The target was a DM10 domain-containing protein from Phlebotominae.

Target sequence: MQAINDPEKLIFVALAETDGGLEKRIFLHFYCHDNSIEMIDEKTRKPFLRRIRVDHLTKKDFYVGSRLLIFGRNINIIDYGDSKTKKEL

Starting antibody Fv, with VH and VL each numbered sequentially: VH: EVQLVQSGAEVKKPGASVKVSCKASGYTFTDYFMHWVRQAPGQGLEWIGGIFPLNDQTFYRRKFQGRVTMTADTSTSTVYMELSSLRSEDTAVYYCARDMSIFQPGMDYWGQGTLVTVSS VL: DVQVTQSPSSLSASVGDRVTITCRSSQSSDDISNYSYLSWYLHKPGKAPQLLIYEFDDRASGVPDRFSGSGSGTDFTLTISSLQPEDFATYYCQQYFGNTYTFGQGTKVEIK

The two are predicted to dock like this:
Amino acid sequence: MQAINDPEKLIFVALAETDGGLEKRIFLHFYCHDNSIEMIDEKTRKPFLRRIRVDHLTKKDFYVGSRLLIFGRNINIIDYGDSKTKKEL
Amino acid sequence: EVQLVQSGAEVKKPGASVKVSCKASGYTFTDYFMHWVRQAPGQGLEWIGGIFPLNDQTFYRRKFQGRVTMTADTSTSTVYMELSSLRSEDTAVYYCARDMSIFQPGMDYWGQGTLVTVSS
Amino acid sequence: DVQVTQSPSSLSASVGDRVTITCRSSQSSDDISNYSYLSWYLHKPGKAPQLLIYEFDDRASGVPDRFSGSGSGTDFTLTISSLQPEDFATYYCQQYFGNTYTFGQGTKVEIK
Repeated sequence: MQAINDPEKLIFVALAETDGGLEKRIFLHFYCHDNSIEMIDEKTRKPFLRRIRVDHLTKKDFYVGSRLLIFGRNINIIDYGDSKTKKEL
Repeated sequence: EVQLVQSGAEVKKPGASVKVSCKASGYTFTDYFMHWVRQAPGQGLEWIGGIFPLNDQTFYRRKFQGRVTMTADTSTSTVYMELSSLRSEDTAVYYCARDMSIFQPGMDYWGQGTLVTVSS
Repeated sequence: DVQVTQSPSSLSASVGDRVTITCRSSQSSDDISNYSYLSWYLHKPGKAPQLLIYEFDDRASGVPDRFSGSGSGTDFTLTISSLQPEDFATYYCQQYFGNTYTFGQGTKVEIK
């Protein structure tokens, strides 16, 4: 059963800068309905950022090649995370 | 030192509301999710919901949706949980608990608990 | 709804014993499980719960190394390698999934 409020979700692969200047490969999920973001470490599948609304960003900011600043971290979107997101953008 | 200090015990009648507070200190209040968890007599732990104080984003367990409201006051570093339409089965010890970080789930610091008794 | 079931519901053991508690998740929805995570807590009468293990197998600050977590998928285990008198308590697993938390029903560990 589909809920009427199912959020539209875009999924990306991104490089996140860490404290040591190294980059970590993560999945970035963007929920279009409430402008919330979550990030997951690609290798470990552990959380990199819990789902949190980010009021300064909107859907237009999320595309391959975008460079974002999120909670003090540089996030570079490098690829689509699924075929659905790729078709839509 | 991280501390979570809750308001005192409450006795309520069925149909009333209760508002429990949780004052945080020792860390940056707006950087962490805060949750409410309860334990009724003879029962296990039950998560009620949580709030992110920076932007007031809330998440509630479905069974409490419509009866619970969580708010945060950043000027006093205090979160509140209000539970309405109380029933006897809402009698429990209510805990606030901080999540470990915005990056990692896990409730690492807990308040002392607040007994709410609902009786006619 | 996600169901989280612990086994056993209770156990009795002696100081020095190895104790194992298991936790099983029902997988109540389709796969968004890439950010589903399991934690373990200890709860003693009259005290607040205490985080033991987060993210499956990471020990929380100050938790003795006799506590360890393991498992993946739907099956997870908390192990106490050498039970101490202060370890009698009720233990809970907790799954984080979809911005919600679900506790298991608890396992009461009694020391003989």

Every structure and every effect on binding described here was predicted by computation, not measured.

## Variant 1: VH F52L

VH F52L, in CDR-H2, left the modelled interaction about the same, so the starting design remained the parent sequence. Leucine rested against target I52 just as phenylalanine had, suggesting that this hydrophobic contact did not need an aromatic ring. Elsewhere, CDR-L1 gained hydrogen bonds to target K9 and H29, while VH I102 lost touch with target L49.

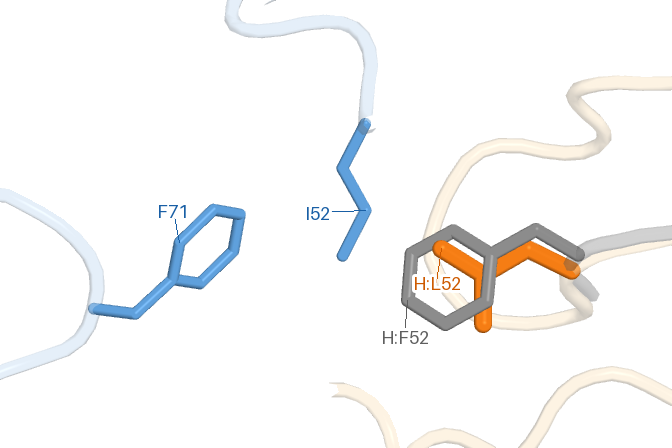
VH F52L beside target I52 and F71, with the old side chain in gray, the new one in orange and target residues in blue. These views use one predicted model apiece and draw its polar contacts as dashes; some don't hold up in repeat predictions, and the text doesn't count them.

## Variant 2: VH F33S + VL Y37V

Combining VH F33S in CDR-H1 with VL Y37V in CDR-L1 weakened the modelled interaction, and neither was kept. VH F33 had lain against target R50 and I52. VL Y37 had covered target K46 and P47 and hydrogen-bonded to the backbone of R45.

The variant could not be placed reliably on the target, so its contacts are unknown. Replacing both rings with small side chains probably removed useful packing, though either substitution could have been responsible.

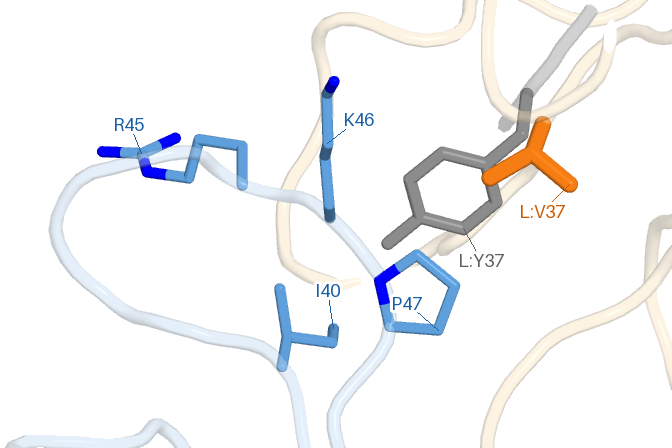
VL Y37V with target I40, R45, K46 and P47.

## Variant 3: VH F103M + VH P105I

With VH F103M + VH P105I, both in CDR-H3, the modelled interaction became much stronger, and this variant became the parent sequence. VH F103 had touched target F48, L49 and R73, whereas methionine reached only F48. VH I105 met target P47 and R50, as the proline had, and VL Y96 lost its packing against target R50.

These contacts do not explain so large a gain. Isoleucine may have fitted the surface better, or removing proline's backbone constraint may have let the loop settle, but this variant alone could not separate the substitutions.

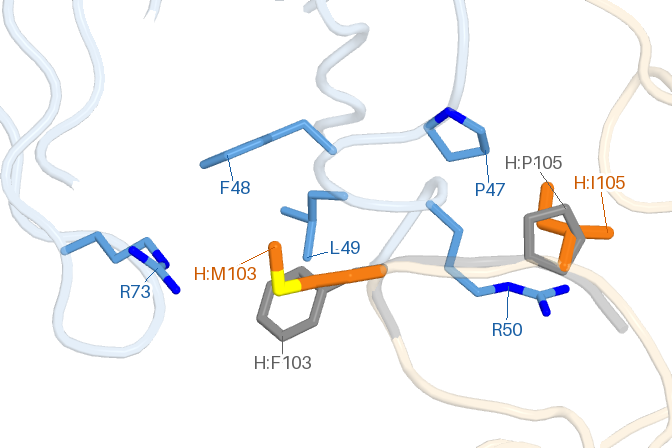
VH F103M + VH P105I with target P47, F48, L49, R50 and R73.

## Variant 4: VH M103F

Restoring phenylalanine with VH M103F made no appreciable difference to the modelled interaction, and the parent sequence kept methionine. The side chain's contact moved from target F48 to its hydrophobic neighbour L49. Because this variant differed from the start only by VH P105I, that substitution appears to account for most of the previous gain.

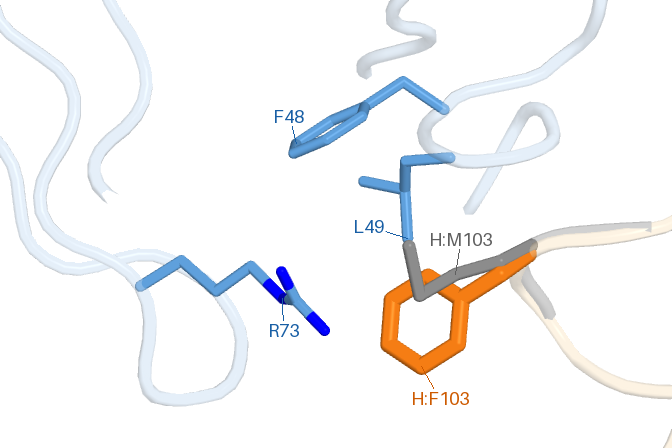
VH M103F with target F48, L49 and R73.

## Variant 5: VL Y35P

VL Y35P, in CDR-L1, strengthened the modelled interaction and was carried forward. The tyrosine had contacted target H29, I40 and R45. Proline retained H29 and I40 and added E38, all on the target's strands, while VL I32 took over the contact with target R45.

Proline is compact and restricts the backbone, so it may have favored a loop shape that sat well against those strands. Having benefited from losing a proline in CDR-H3, the design benefited from gaining one here, a reminder that this residue's value depends on the local backbone.

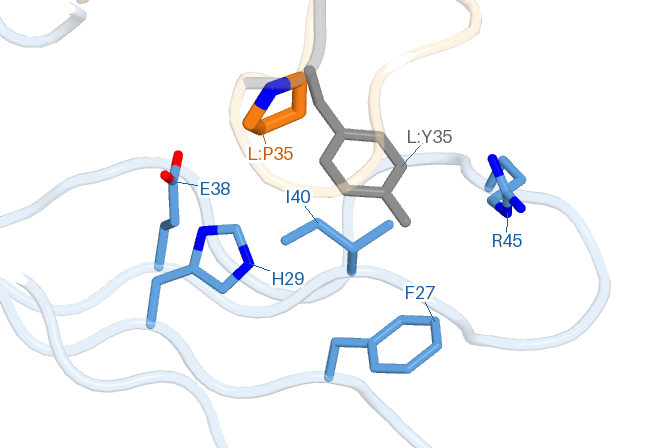
VL Y35P with target F27, H29, E38, I40 and R45.

## Variant 6: VH Q57I

The modelled interaction became much weaker with VH Q57I, in CDR-H2, and the substitution was dropped. Glutamine had lain along target I52 and R53 and formed a hydrogen bond to the R53 backbone. Isoleucine lost these contacts and only grazed target D34. Its branched hydrocarbon side chain cannot form hydrogen bonds, so the loss of a polar anchor on the target backbone is a likely explanation.

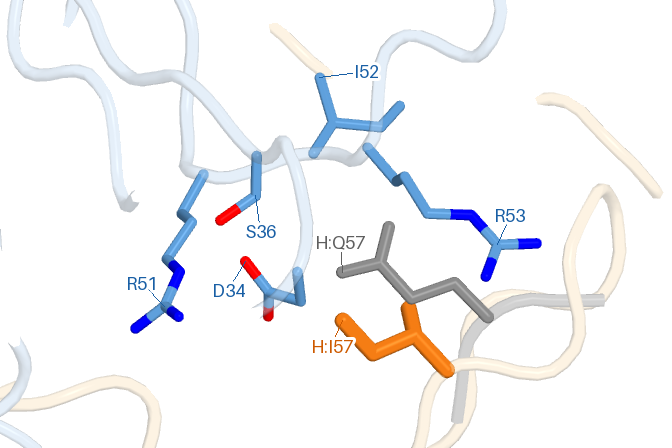
VH Q57I with target D34, S36, R51, I52 and R53.

## Variant 7: VH I102W + VL F97Y

VH I102W in CDR-H3, together with VL F97Y in CDR-L3, gave a weaker modelled interaction, leaving the parent sequence in place. Tryptophan preserved the isoleucine's contacts with target L49, I52 and F71, along with its backbone-to-backbone hydrogen bond to R50. VL F97 had only brushed target I4, and tyrosine found no consistent partner.

So little change in contacts leaves the cause unclear. Tryptophan may have been too bulky for this hydrophobic patch, but its effect was not isolated.

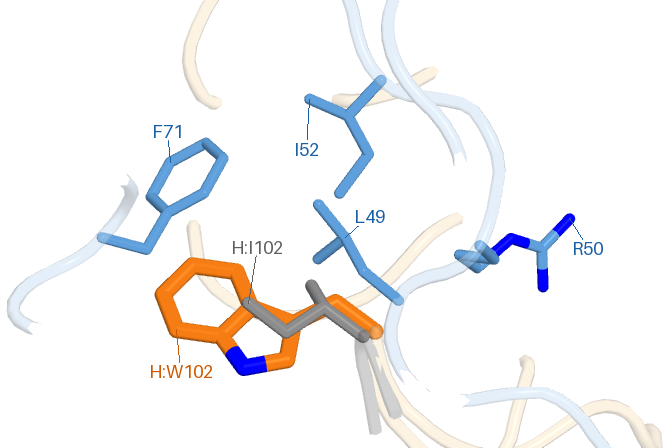
VH I102W with target L49, R50, I52 and F71.

## Variant 8: VH Q57E + VH M103F

After VH Q57E + VH M103F, the modelled interaction was essentially unchanged, and the pair was not adopted. Glutamate kept the contact with target R53 and the hydrogen bond to its backbone, although it lost I52 and sat near the like charge of target D34. VH F103 touched target L49, F71 and R73, where methionine had touched F48 and R73. VL F56 also picked up target K46.

The contrast with VH Q57I is useful. Glutamate shares glutamine's shape and can accept hydrogen bonds, which supports the idea that reaching the target backbone mattered at this position.

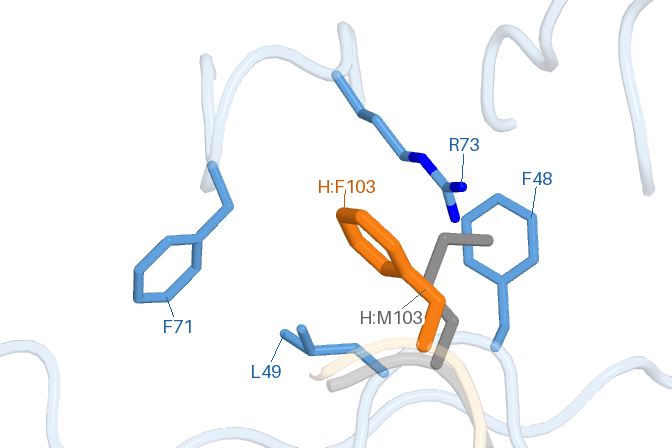
VH M103F with target F48, L49, F71 and R73.

## Variant 9: VH F33D

On its own, VH F33D weakened the modelled interaction and was set aside. Aspartate stayed against target R50 and formed a salt bridge with it, but the ring's contact with target I52 disappeared, as did the hydrogen bond from VL Y101 to target R50.

That arginine already had a charged partner in VH D99. Another acid nearby may have added too little to repay the cost of shedding its water and disturbing the existing contacts.

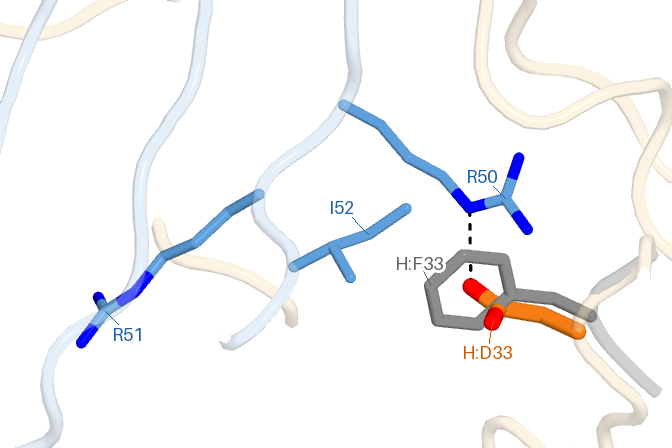
VH F33D with target R50, R51 and I52.

## Variant 10: VH M103F + VL S33N

Pairing VH M103F with VL S33N, in CDR-L1, neither strengthened nor weakened the modelled interaction noticeably, so the parent sequence stood. Phenylalanine kept target R73 and exchanged F48 for L49, again suggesting that either hydrophobic residue could serve at VH 103. VL N33 retained the serine's backbone hydrogen bond to target K9 and added contact with I11, while the backbone of VL I32 lost its hydrogen bond to target H29.

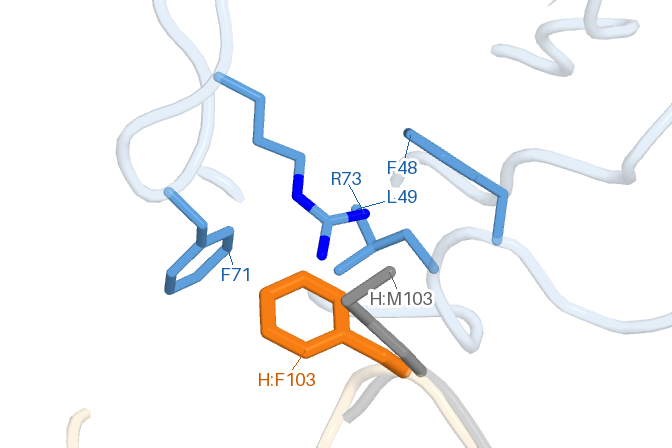
VH M103F shown alongside target F48, L49, F71 and R73.

## Variant 11: VH T58K + VL S33N

The modelled interaction held steady with VH T58K + VL S33N, and neither was carried forward. VH position 58, in CDR-H2, had no lasting contact with the target as threonine or lysine. VL N33 again kept the bond to target K9 and reached I11, and the bond between VL I32 and target H29 again disappeared. The gain and loss within CDR-L1 may simply have cancelled.

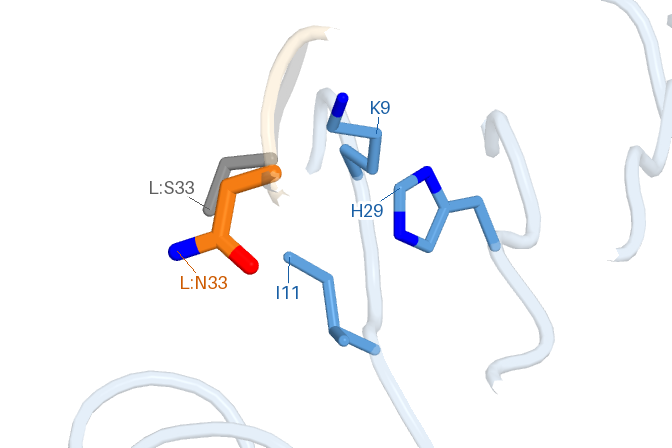
VL S33N with target K9, I11 and H29.

## Variant 12: VH I102A + VL Y96I

VH I102A + VL Y96I made the modelled interaction weaker and was discarded. Alanine preserved the main-chain hydrogen bond with target R50 but no longer reached L49, I52 or F71. In CDR-L3, VL Y96 had skimmed target R50 and R51, and isoleucine made no stable contact.

Elsewhere, the VL D30 backbone bonded to target R45, VL F56 met target K46, and VL N99 exchanged packing against target R51 for a bond to its backbone. Uncovering the hydrophobic patch under VH 102 is a plausible cause of the decline, although the VL substitution may have contributed.

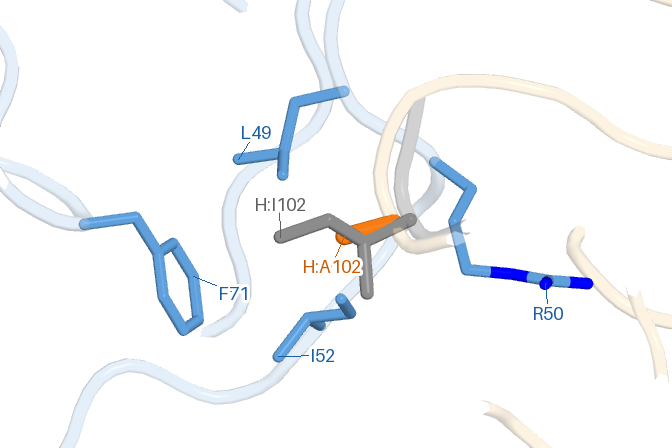
VH I102A with target L49, R50, I52 and F71.

## Variant 13: VH F52I + VH N55F

A much weaker modelled interaction followed VH F52I + VH N55F, both in CDR-H2, and the parent sequence was retained. VH N55 had rested against target R53, hydrogen-bonding both through its own backbone and to the arginine's. Phenylalanine gave up those interactions and lay against target I52 and F71 instead. The isoleucine at VH 52 made no persistent contact, and VH Q57 and VH I102 both lost target I52.

As in variant 6, losing hydrogen bonds to target R53 accompanied a large decline. VH F52I could share the blame, however, since isoleucine branches closer to the backbone than the leucine tolerated earlier.

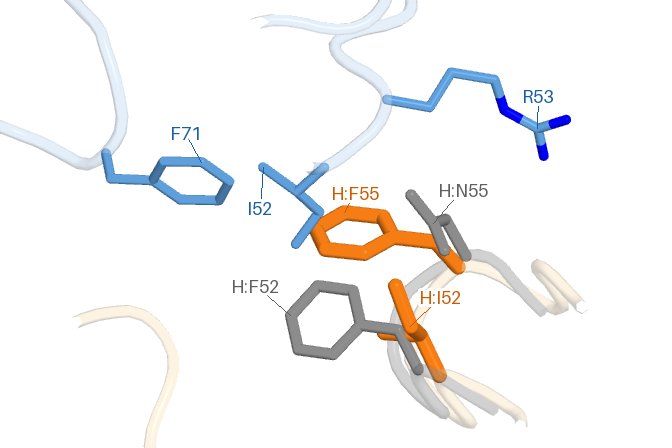
VH F52I + VH N55F with target I52, R53 and F71.

## Variant 14: VL Y101Q

VL Y101Q, in CDR-L3, had little effect on the modelled interaction and was not kept. The tyrosine's hydrogen bond to target R50 gave way to a glancing contact, while VL F56 gained contact with target K46. This bond therefore seemed dispensable, suggesting that its loss alone did not explain the result of VH F33D.

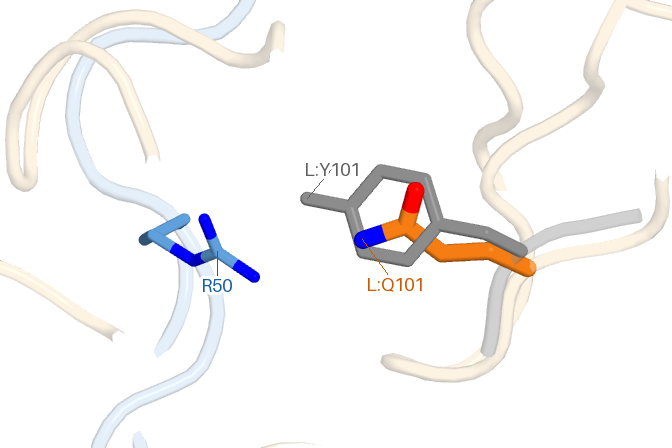
VL Y101Q with target R50.

## Variant 15: VH F33V + VH D99E

With VH F33V in CDR-H1 and VH D99E in CDR-H3, the modelled interaction grew stronger, and both entered the parent sequence. Valine stayed against target R50 but lost I52, and glutamate maintained the salt bridge to R50. Around them, VH F52 gained target F71 and VL N99 bonded to the backbone of target R51, while VH I102 lost target I52 and VH I105 lost target R50.

A longer acid beside a smaller nonpolar neighbour may have met the arginine at a better angle, though neither substitution was tested alone. Since both valine and aspartate at VH 33 gave up target I52, the earlier penalty may have owed more to charge than to that missing contact.

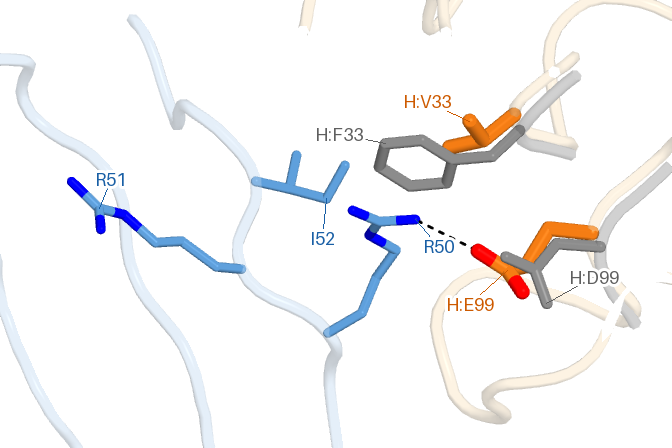
VH F33V + VH D99E with target R50, R51 and I52.

## What the predictions favor

Variant 15 was the best design overall, with a confidently predicted interface and a much stronger modelled interaction than the start. It carried VH F33V + VH D99E + VH F103M + VH P105I + VL Y35P.

Final sequence: VH: EVQLVQSGAEVKKPGASVKVSCKASGYTFTDYVMHWVRQAPGQGLEWIGGIFPLNDQTFYRRKFQGRVTMTADTSTSTVYMELSSLRSEDTAVYYCAREMSIMQIGMDYWGQGTLVTVSS VL: DVQVTQSPSSLSASVGDRVTITCRSSQSSDDISNPSYLSWYLHKPGKAPQLLIYEFDDRASGVPDRFSGSGSGTDFTLTISSLQPEDFATYYCQQYFGNTYTFGQGTKVEIK

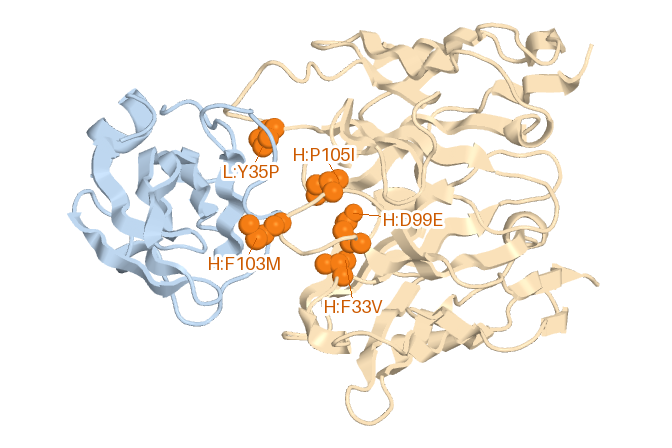
The final complex, with the target in pale blue, the binder in pale orange and side chains that differ from the start as orange spheres.

The predictions favor a binder that follows the target loop from K46 to R53 and matches its mix of charged and hydrophobic residues. At target R50, they favor an acid at VH 99 beside a nonpolar residue at VH 33, with glutamate and valine the best pair tried. At target R53, they favor polar side chains that can bond to the backbone: asparagine at VH 55 and glutamine or glutamate at VH 57.

For hydrophobic packing, isoleucine at VH 105, against target P47, has the clearest support. Isoleucine also suits VH 102, over target L49 and F71, while VH 103 accepts methionine or phenylalanine and VH 52 phenylalanine or leucine. Proline is preferred to tyrosine at VL 35, against the target's strands. VL Y37 and VL E55 cover target K46 and P47, and VL D57 and VL D58 form salt bridges with that lysine, although these acids were never varied.

Above all, the predictions argue against replacing the hydrogen-bonding residues of CDR-H2 with hydrophobic ones. They also disfavor an extra acid at VH 33. On the less certain evidence of paired substitutions, they discourage a very small or very bulky residue at VH 102, and serine at VH 33 together with valine at VL 37.